# Designing a nanobody against ClpS

The target is the bacterial ATP-dependent Clp protease adaptor ClpS.

Target sequence: MPEAPDVQKIERPTESPSRETEESLDEPWHVILYNDEIHTFDEVIGQLIKATGCSRGRAEDLAWTVHTKGKAEVFSGTFEECLRVEGVLAEIGLVTEIRG

Starting nanobody, numbered sequentially rather than by an antibody scheme: EVQLVESGGGLVQPGGSLRLSCAASGFTFGDHVMSWVRQAPGKGLEWVATISSSSKHIYYVDSVKGRFTISRDNAKKSLYLQMNSLRAEDTAVYYCARDISIGAVLTGHPYPAHRGQGTLVTVSS

Every structure and binding outcome here is a computed prediction, not a laboratory measurement.

1. Problem: Does D99N/L106R weaken or strengthen binding to ClpS? Solution: It greatly weakens predicted binding, so the starting design remains the parent sequence. In the nanobody's CDR3, Asp99 hydrogen-bonds to target Thr40 and the backbone of Phe41 and Asp42, while Leu106 only grazes target Asn35. Asparagine removes a negative charge near Asp42, yet the candidate cannot be placed reliably. The charged group's hydrogen bonds may outweigh the repulsion, although Arg106 could also be responsible.

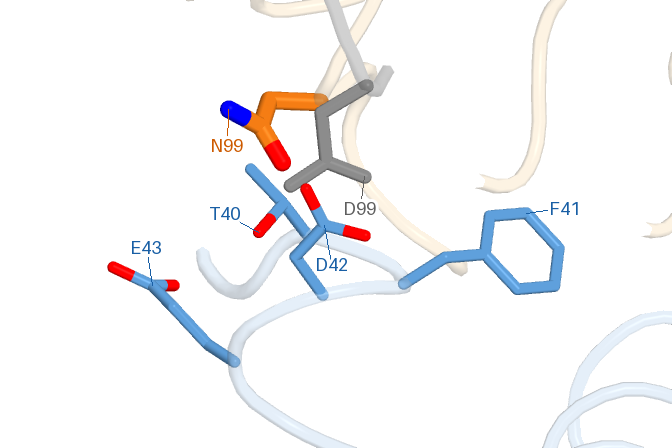
D99N beside target Thr40, Phe41, Asp42 and Glu43, with the old side chain gray, the new one orange and target residues blue. In every panel, a dashed line is a polar contact in that particular model; the description keeps to bonds found in a majority of the models.

2. Problem: Is it true that the D31R/H57F candidate binds more poorly than the parent sequence? Solution: Yes, far more poorly in the prediction, and it is dropped. Asp31 in CDR1 makes a backbone hydrogen bond with target Arg56, and His57 in CDR2 hydrogen-bonds to target Asp61 while resting against Trp64. No dependable complex emerges for the candidate. Arginine might repel Arg56, and phenylalanine cannot supply histidine's hydrogen bond, so either replacement could hurt.

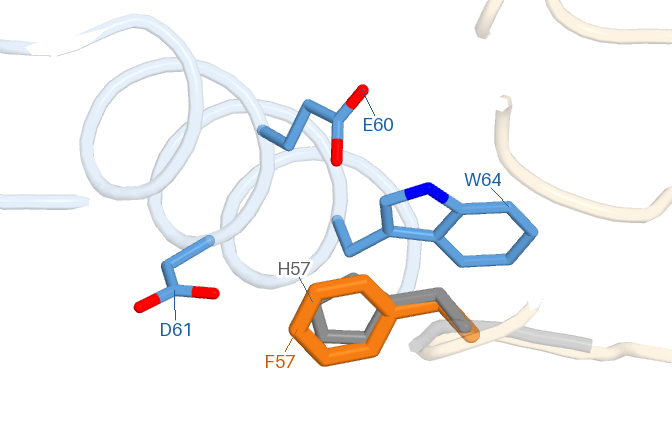
H57F with target Glu60, Asp61 and Trp64.

3. Problem: Does binding survive G103A/Y111R intact? Solution: Yes, and it is predicted to improve, making this the new parent sequence. In CDR3, Gly103 shares a backbone hydrogen bond with target Asp36, whereas Ala103 leans against target Glu37. Nanobody Leu106 gains contact with target His67, while Ile102 loses its hydrogen bond to that histidine and its contacts with target Ala63 and Val66. Neither tyrosine nor arginine at 111 steadily touches ClpS. Alanine may stiffen the loop, or arginine may suit the acidic target, but their effects cannot be separated.

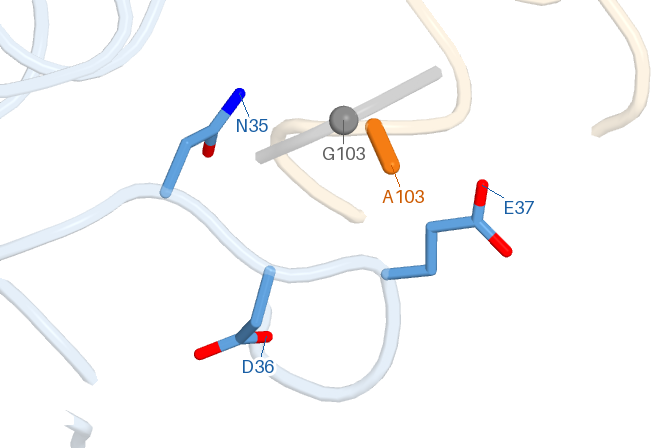
G103A next to target Asn35, Asp36 and Glu37.

4. Problem: Is binding lower or higher after I58W? Solution: Neither; computed binding is essentially the same, and the parent sequence stays. Ile58 in CDR2 has no lasting contact with ClpS, and tryptophan merely brushes target Trp64. Nanobody Ser52 gains a hydrogen bond to target Glu60 without evident benefit. The large ring probably sits too far toward the edge to matter.

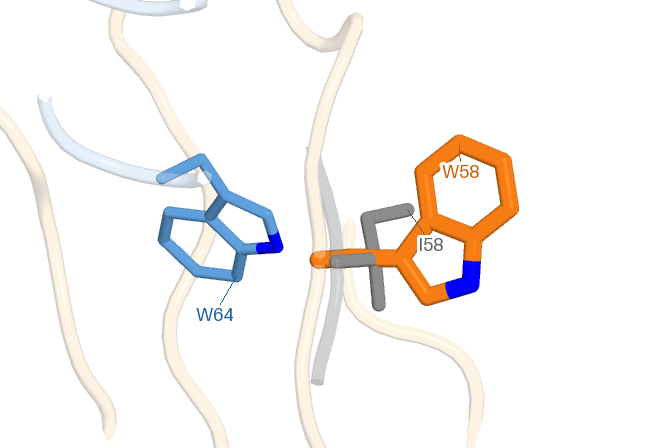
I58W near target Trp64.

5. Problem: Does the V33Y/T107Y candidate hold on to ClpS more tightly? Solution: Seemingly not; its modelled grip loosens sharply, and it is discarded. Val33 in CDR1 nestles against target Phe41 and Trp64 and makes a backbone hydrogen bond to Asp42. Thr107 in CDR3 has no stable partner in the parent sequence. Tyrosine may be too bulky for the space at 33, but with two replacements and no trustworthy placement, that remains a guess.

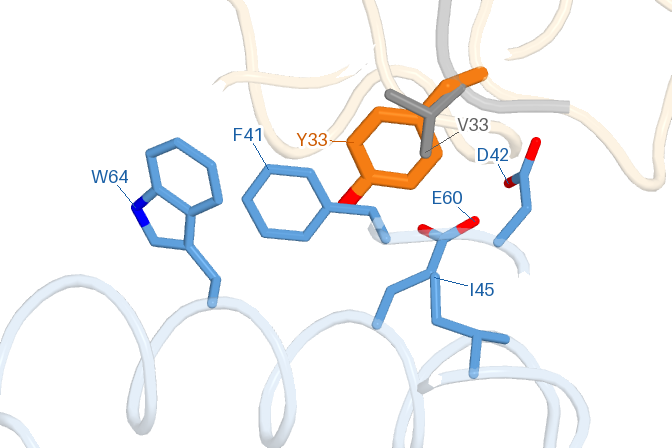
V33Y among target Phe41, Asp42, Ile45, Glu60 and Trp64.

6. Problem: Does H57N/I102N weaken or strengthen binding? Solution: It weakens predicted binding severely, and neither replacement is kept. Asn57 preserves histidine's hydrogen bond to target Asp61 and contact with Trp64, though not its contact with Glu60. CDR3 changes more. Ile102 pairs its backbone with target His39 and lies against Phe41 and His67, whereas Asn102 offers only a hydrogen bond to His67. Losing that hydrophobic anchor is the likelier cause, though it is not tested alone.

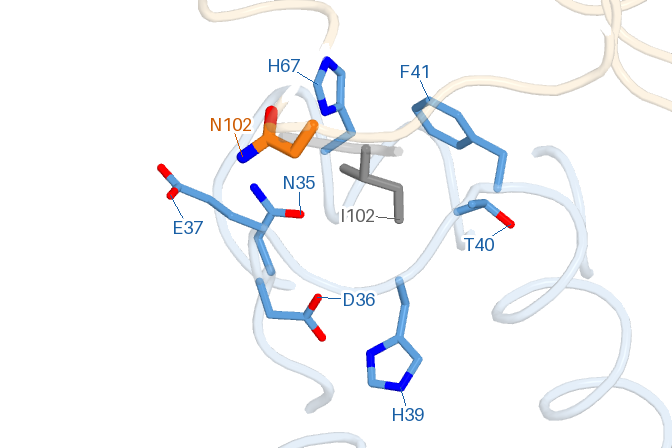
I102N with target residues including His39, Phe41 and His67.

7. Problem: Would a colleague be justified in thinking that H57R/D99S binds more poorly than the parent sequence? Solution: Yes, predicted binding is far poorer, and the candidate is set aside. Nanobody His57 touches target Glu60 and Trp64 and bonds to Asp61, while Asp99 secures the target stretch from Thr40 to Asp42. Arginine looks suited to acidic neighbours, but the candidate finds no convincing position. Serine may be too short to replace aspartate's bonds, or arginine may fit badly.

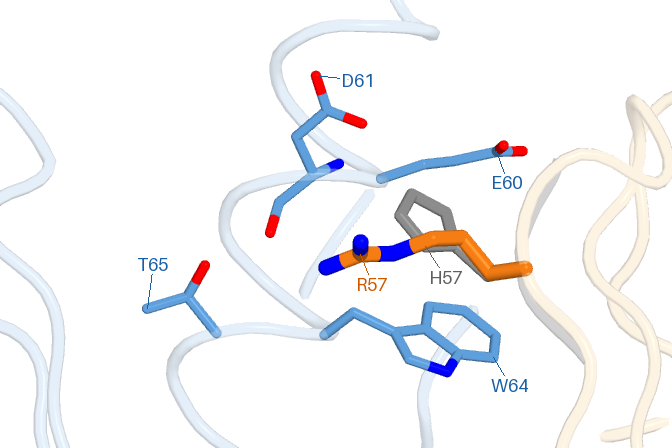
H57R laid onto the earlier design's pose, with target Glu60, Asp61, Trp64 and Thr65.

8. Problem: Does binding survive I100N/L106I/T107R intact? Solution: No, it is predicted to weaken drastically, so the parent sequence stands. All three positions lie in CDR3. Ile100 meets target Phe41 through both side-chain contact and a backbone hydrogen bond, Leu106 rests on target His67, and Thr107 makes no consistent contact. The new arrangement is too uncertain to read. A polar asparagine beside the Phe41 ring is a plausible culprit, but the other replacements may contribute.

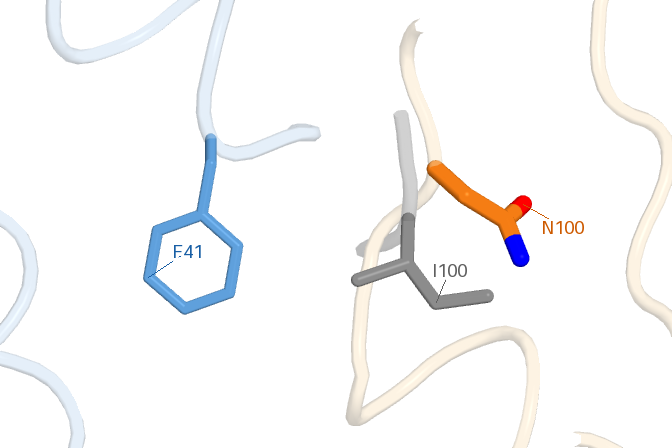
I100N beside target Phe41.

9. Problem: Is binding lower or higher after S52F/I58W/S101D? Solution: Higher, by prediction, and all three replacements enter the parent sequence. In CDR2, Ser52 touches only target Trp64, whereas Phe52 spans Phe41, Ile45, Glu60 and Trp64, a largely hydrophobic patch between two helices. Trp58 again skims target Trp64, and Asp101 in CDR3, like the serine before it, hardly reaches target His39 and Thr40. Nearby contacts shift: nanobody Ser54 gains a backbone hydrogen bond to target Glu60 and Val105 reaches Phe41, while Val33 leaves Trp64 and Leu106 leaves His67. Filling the patch with phenylalanine is an attractive explanation, though the gain belongs to the trio.

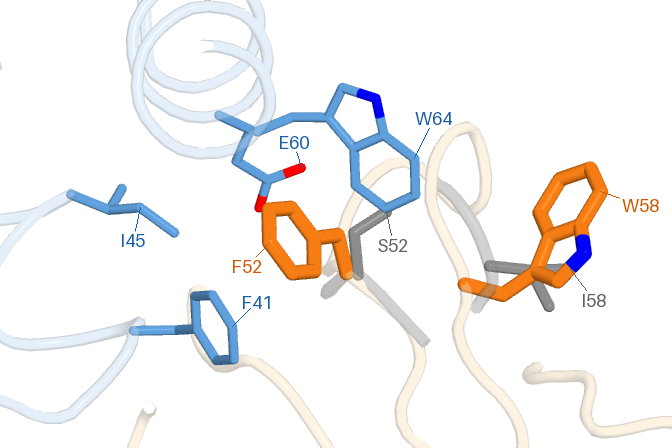
S52F/I58W with target Phe41, Ile45, Glu60 and Trp64.

10. Problem: Does the H32Y/I102F candidate hold the target more tightly? Solution: Seemingly not; its computed grip is much looser, and it is rejected. In CDR1, Tyr32 still touches target Asp42 but lacks histidine's hydrogen bond to it. Phe102 keeps the backbone pairing with target His39 and reaches further, to Asn35, Val44, Val66 and His67. Elsewhere, nanobody Lys56 loses its salt bridge to target Asp61, and Ser53 and Asp99 lose hydrogen bonds to target Arg56 and Thr40, respectively. The added contact apparently cannot repay these polar losses.

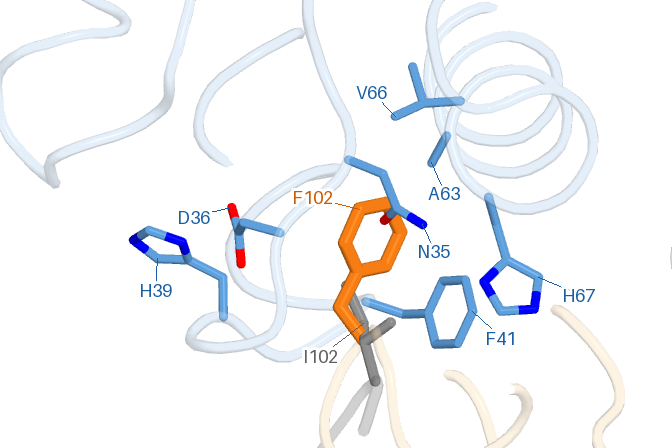
I102F with target residues including Asn35, His39, Phe41, Val66 and His67.

11. Problem: Does I100T weaken or strengthen binding? Solution: It weakens modelled binding, so isoleucine stays. Ile100 lies against target Phe41 and pairs with its backbone, while Thr100 does neither and only grazes target Thr40 and Asp42. Nanobody Val105 also loses touch with Phe41. This lone replacement suggests that a smaller, more polar side chain cannot keep CDR3 seated on that ring.

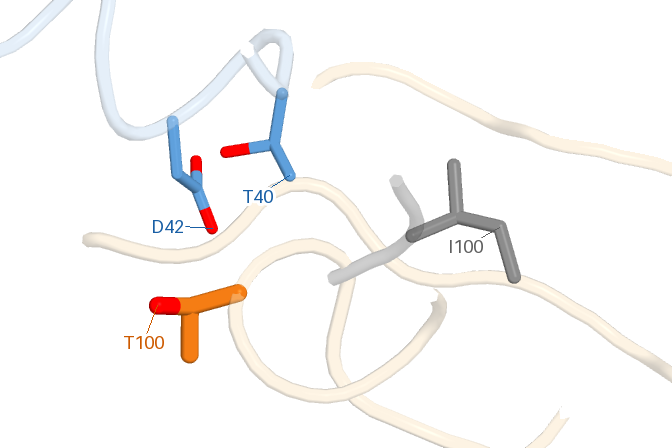
I100T near target Thr40 and Asp42, with the old binder laid onto the new pose.

12. Problem: Is it true that V33L/I102F binds more poorly than the parent sequence? Solution: Yes, it is expected to bind far more poorly and is not carried forward. Leu33 retains valine's contact with target Phe41 and backbone hydrogen bond to Asp42, but no longer rests against Asp42. Phe102 extends to target Asp36, Val44 and His67, giving up close contact with Thr40, and nanobody Val105 slips off Phe41. Both replacements stay hydrophobic, so size or shape is the probable difficulty.

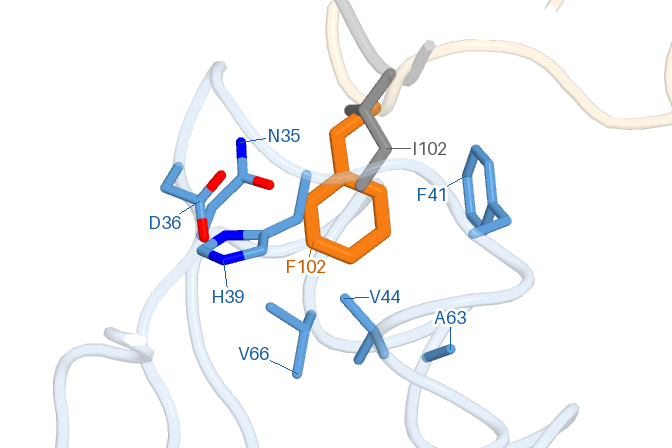
I102F with target residues including Asp36, His39, Phe41 and Val44.

13. Problem: Does binding survive F52M intact? Solution: No, predicted binding falls steeply, and phenylalanine is retained. Met52 still touches target Phe41, Glu60 and Trp64 but misses Ile45. In CDR3, Val105 and Leu106 lose contact with target Phe41 and Glu37, respectively, while Ile102 gains target His67. Hydrophobicity alone seems insufficient at 52, where a flat, rigid ring probably fills the space better than a flexible chain.

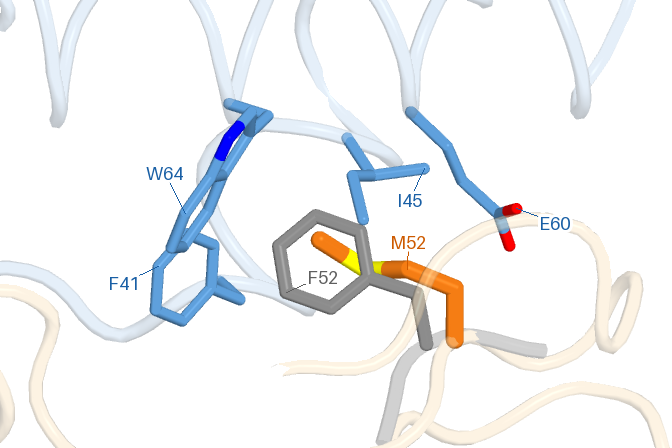
F52M among target Phe41, Ile45, Glu60 and Trp64.

14. Problem: Is binding lower or higher after Y59F/D99E/I102M? Solution: Lower, as computed, leaving the parent sequence unchanged. In CDR2, Phe59 lacks tyrosine's hydrogen bond to target His67, though it stays against Trp64 and His67 and adds Phe41. Met102 keeps isoleucine's contacts and adds target Asp36 and Val44. Glu99 remains near the like-charged target Asp42 but loses all of aspartate's hydrogen bonds, and neighbouring Ile100 lets go of target Phe41. Glutamate's extra length may disrupt this network, although no replacement is isolated here.

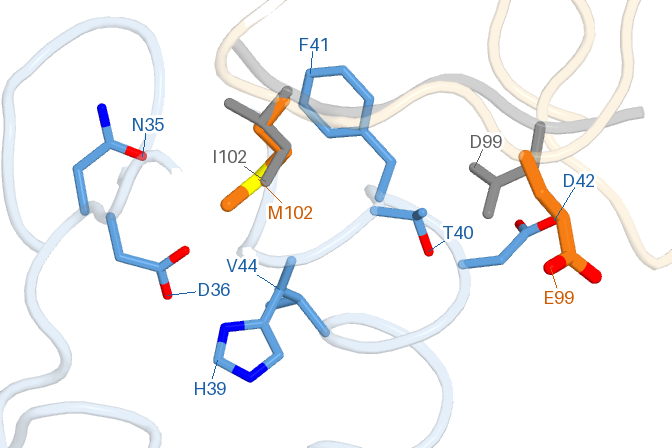
D99E/I102M with target residues including Asp36, Thr40, Phe41, Asp42 and Val44.

15. Problem: Does the L106V candidate hold on to ClpS more tightly? Solution: Seemingly yes; predicted binding improves, and this becomes the parent sequence. Leu106 in CDR3 sits against target Glu37, which the shorter valine scarcely reaches. The contacts do not explain the gain. A compact, branched side chain might simply suit the loop's shape.

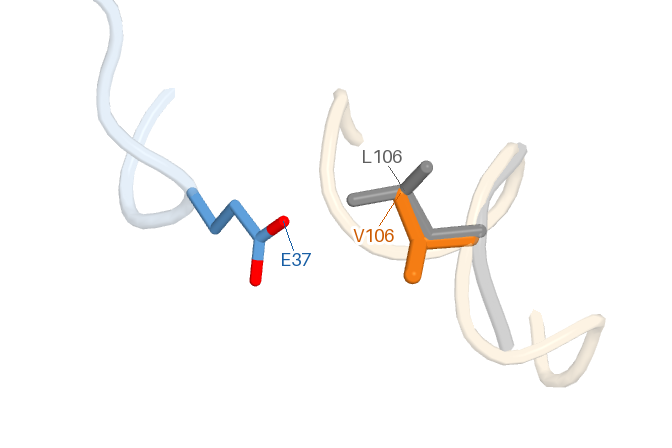
L106V beside target Glu37.

16. Problem: Does F52E/K56N weaken or strengthen binding? Solution: It greatly weakens predicted binding, and the candidate is dropped. In CDR2, Phe52 covers target Phe41, Ile45, Glu60 and Trp64, and Lys56 forms a salt bridge with target Asp61. No reliable bound structure results, but chemistry suggests two costs. Glutamate brings negative charge to a greasy patch beside Glu60, and neutral asparagine cannot form the salt bridge.

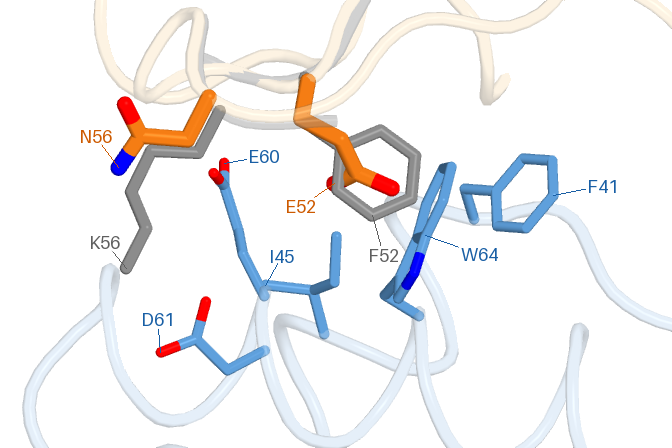
F52E/K56N laid onto the earlier design's pose, with target Phe41, Ile45, Glu60, Asp61 and Trp64.

17. Problem: Is it fair to say that I102W binds more poorly than the parent sequence? Solution: Yes, modelled binding is poorer, so isoleucine remains. Ile102 lies along target His39, Thr40 and Phe41. Tryptophan keeps the backbone pairing with His39, gives up Thr40, and adds target Asn35, Asp36, Val44 and Val66, plus a backbone hydrogen bond to His67. Meanwhile, nanobody Val33 no longer rests against target Asp42. The bulky ring may gain its extra contacts at the expense of the surrounding fit.

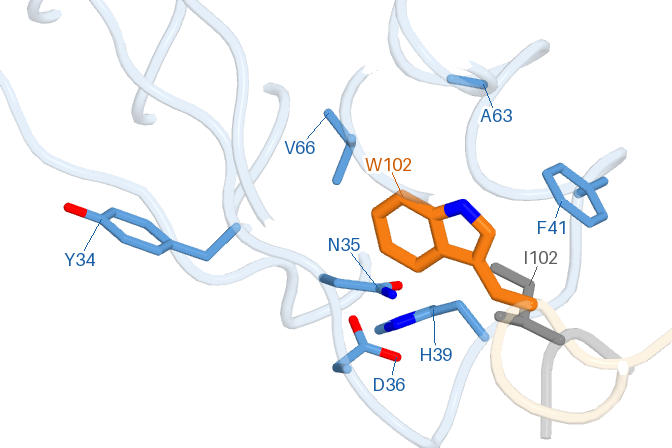
I102W with target residues including Asn35, Asp36, His39, Phe41 and Val66.

The best design is candidate 15, which carries S52F/I58W/S101D/G103A/L106V/Y111R. Its predicted binding is far better than that of the starting nanobody, and its interface is modelled with confidence.

Final sequence: EVQLVESGGGLVQPGGSLRLSCAASGFTFGDHVMSWVRQAPGKGLEWVATIFSSSKHWYYVDSVKGRFTISRDNAKKSLYLQMNSLRAEDTAVYYCARDIDIAAVVTGHPRPAHRGQGTLVTVSS

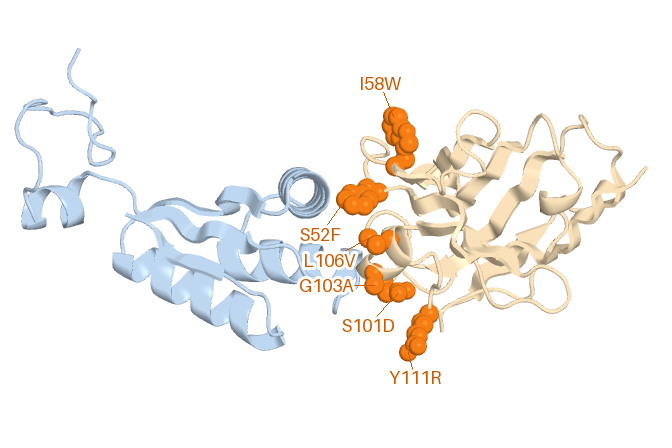
The final complex, with ClpS pale blue, the nanobody pale orange and the side chains that differ from the start as orange spheres.

The predictions favor a binder that covers target Phe41 and Trp64 with closely fitted hydrophobic side chains. Single replacements give the clearest support to an aromatic phenylalanine at nanobody position 52 and isoleucines at 100 and 102. Val33 and Tyr59 complete that surface. At the edge, valine is preferred to leucine at 106, and position 58 tolerates tryptophan. Asp101, Ala103 and Arg111 arrive only in combinations, so their individual value is unknown.

Around this core, the predictions favor keeping the polar contacts. Nanobody Asp99 bonds to target Thr40 and the adjoining backbone, His32 to target Asp42, Ser53 and Ser54 to target Glu60, and Lys56 and His57 to target Asp61. The changes to avoid, several of them judged only in combination, are polar residues at 52, 100 or 102, methionine at 52, extra bulk at 33 or 102, and replacing Asp99 merely because it sits near another negative charge.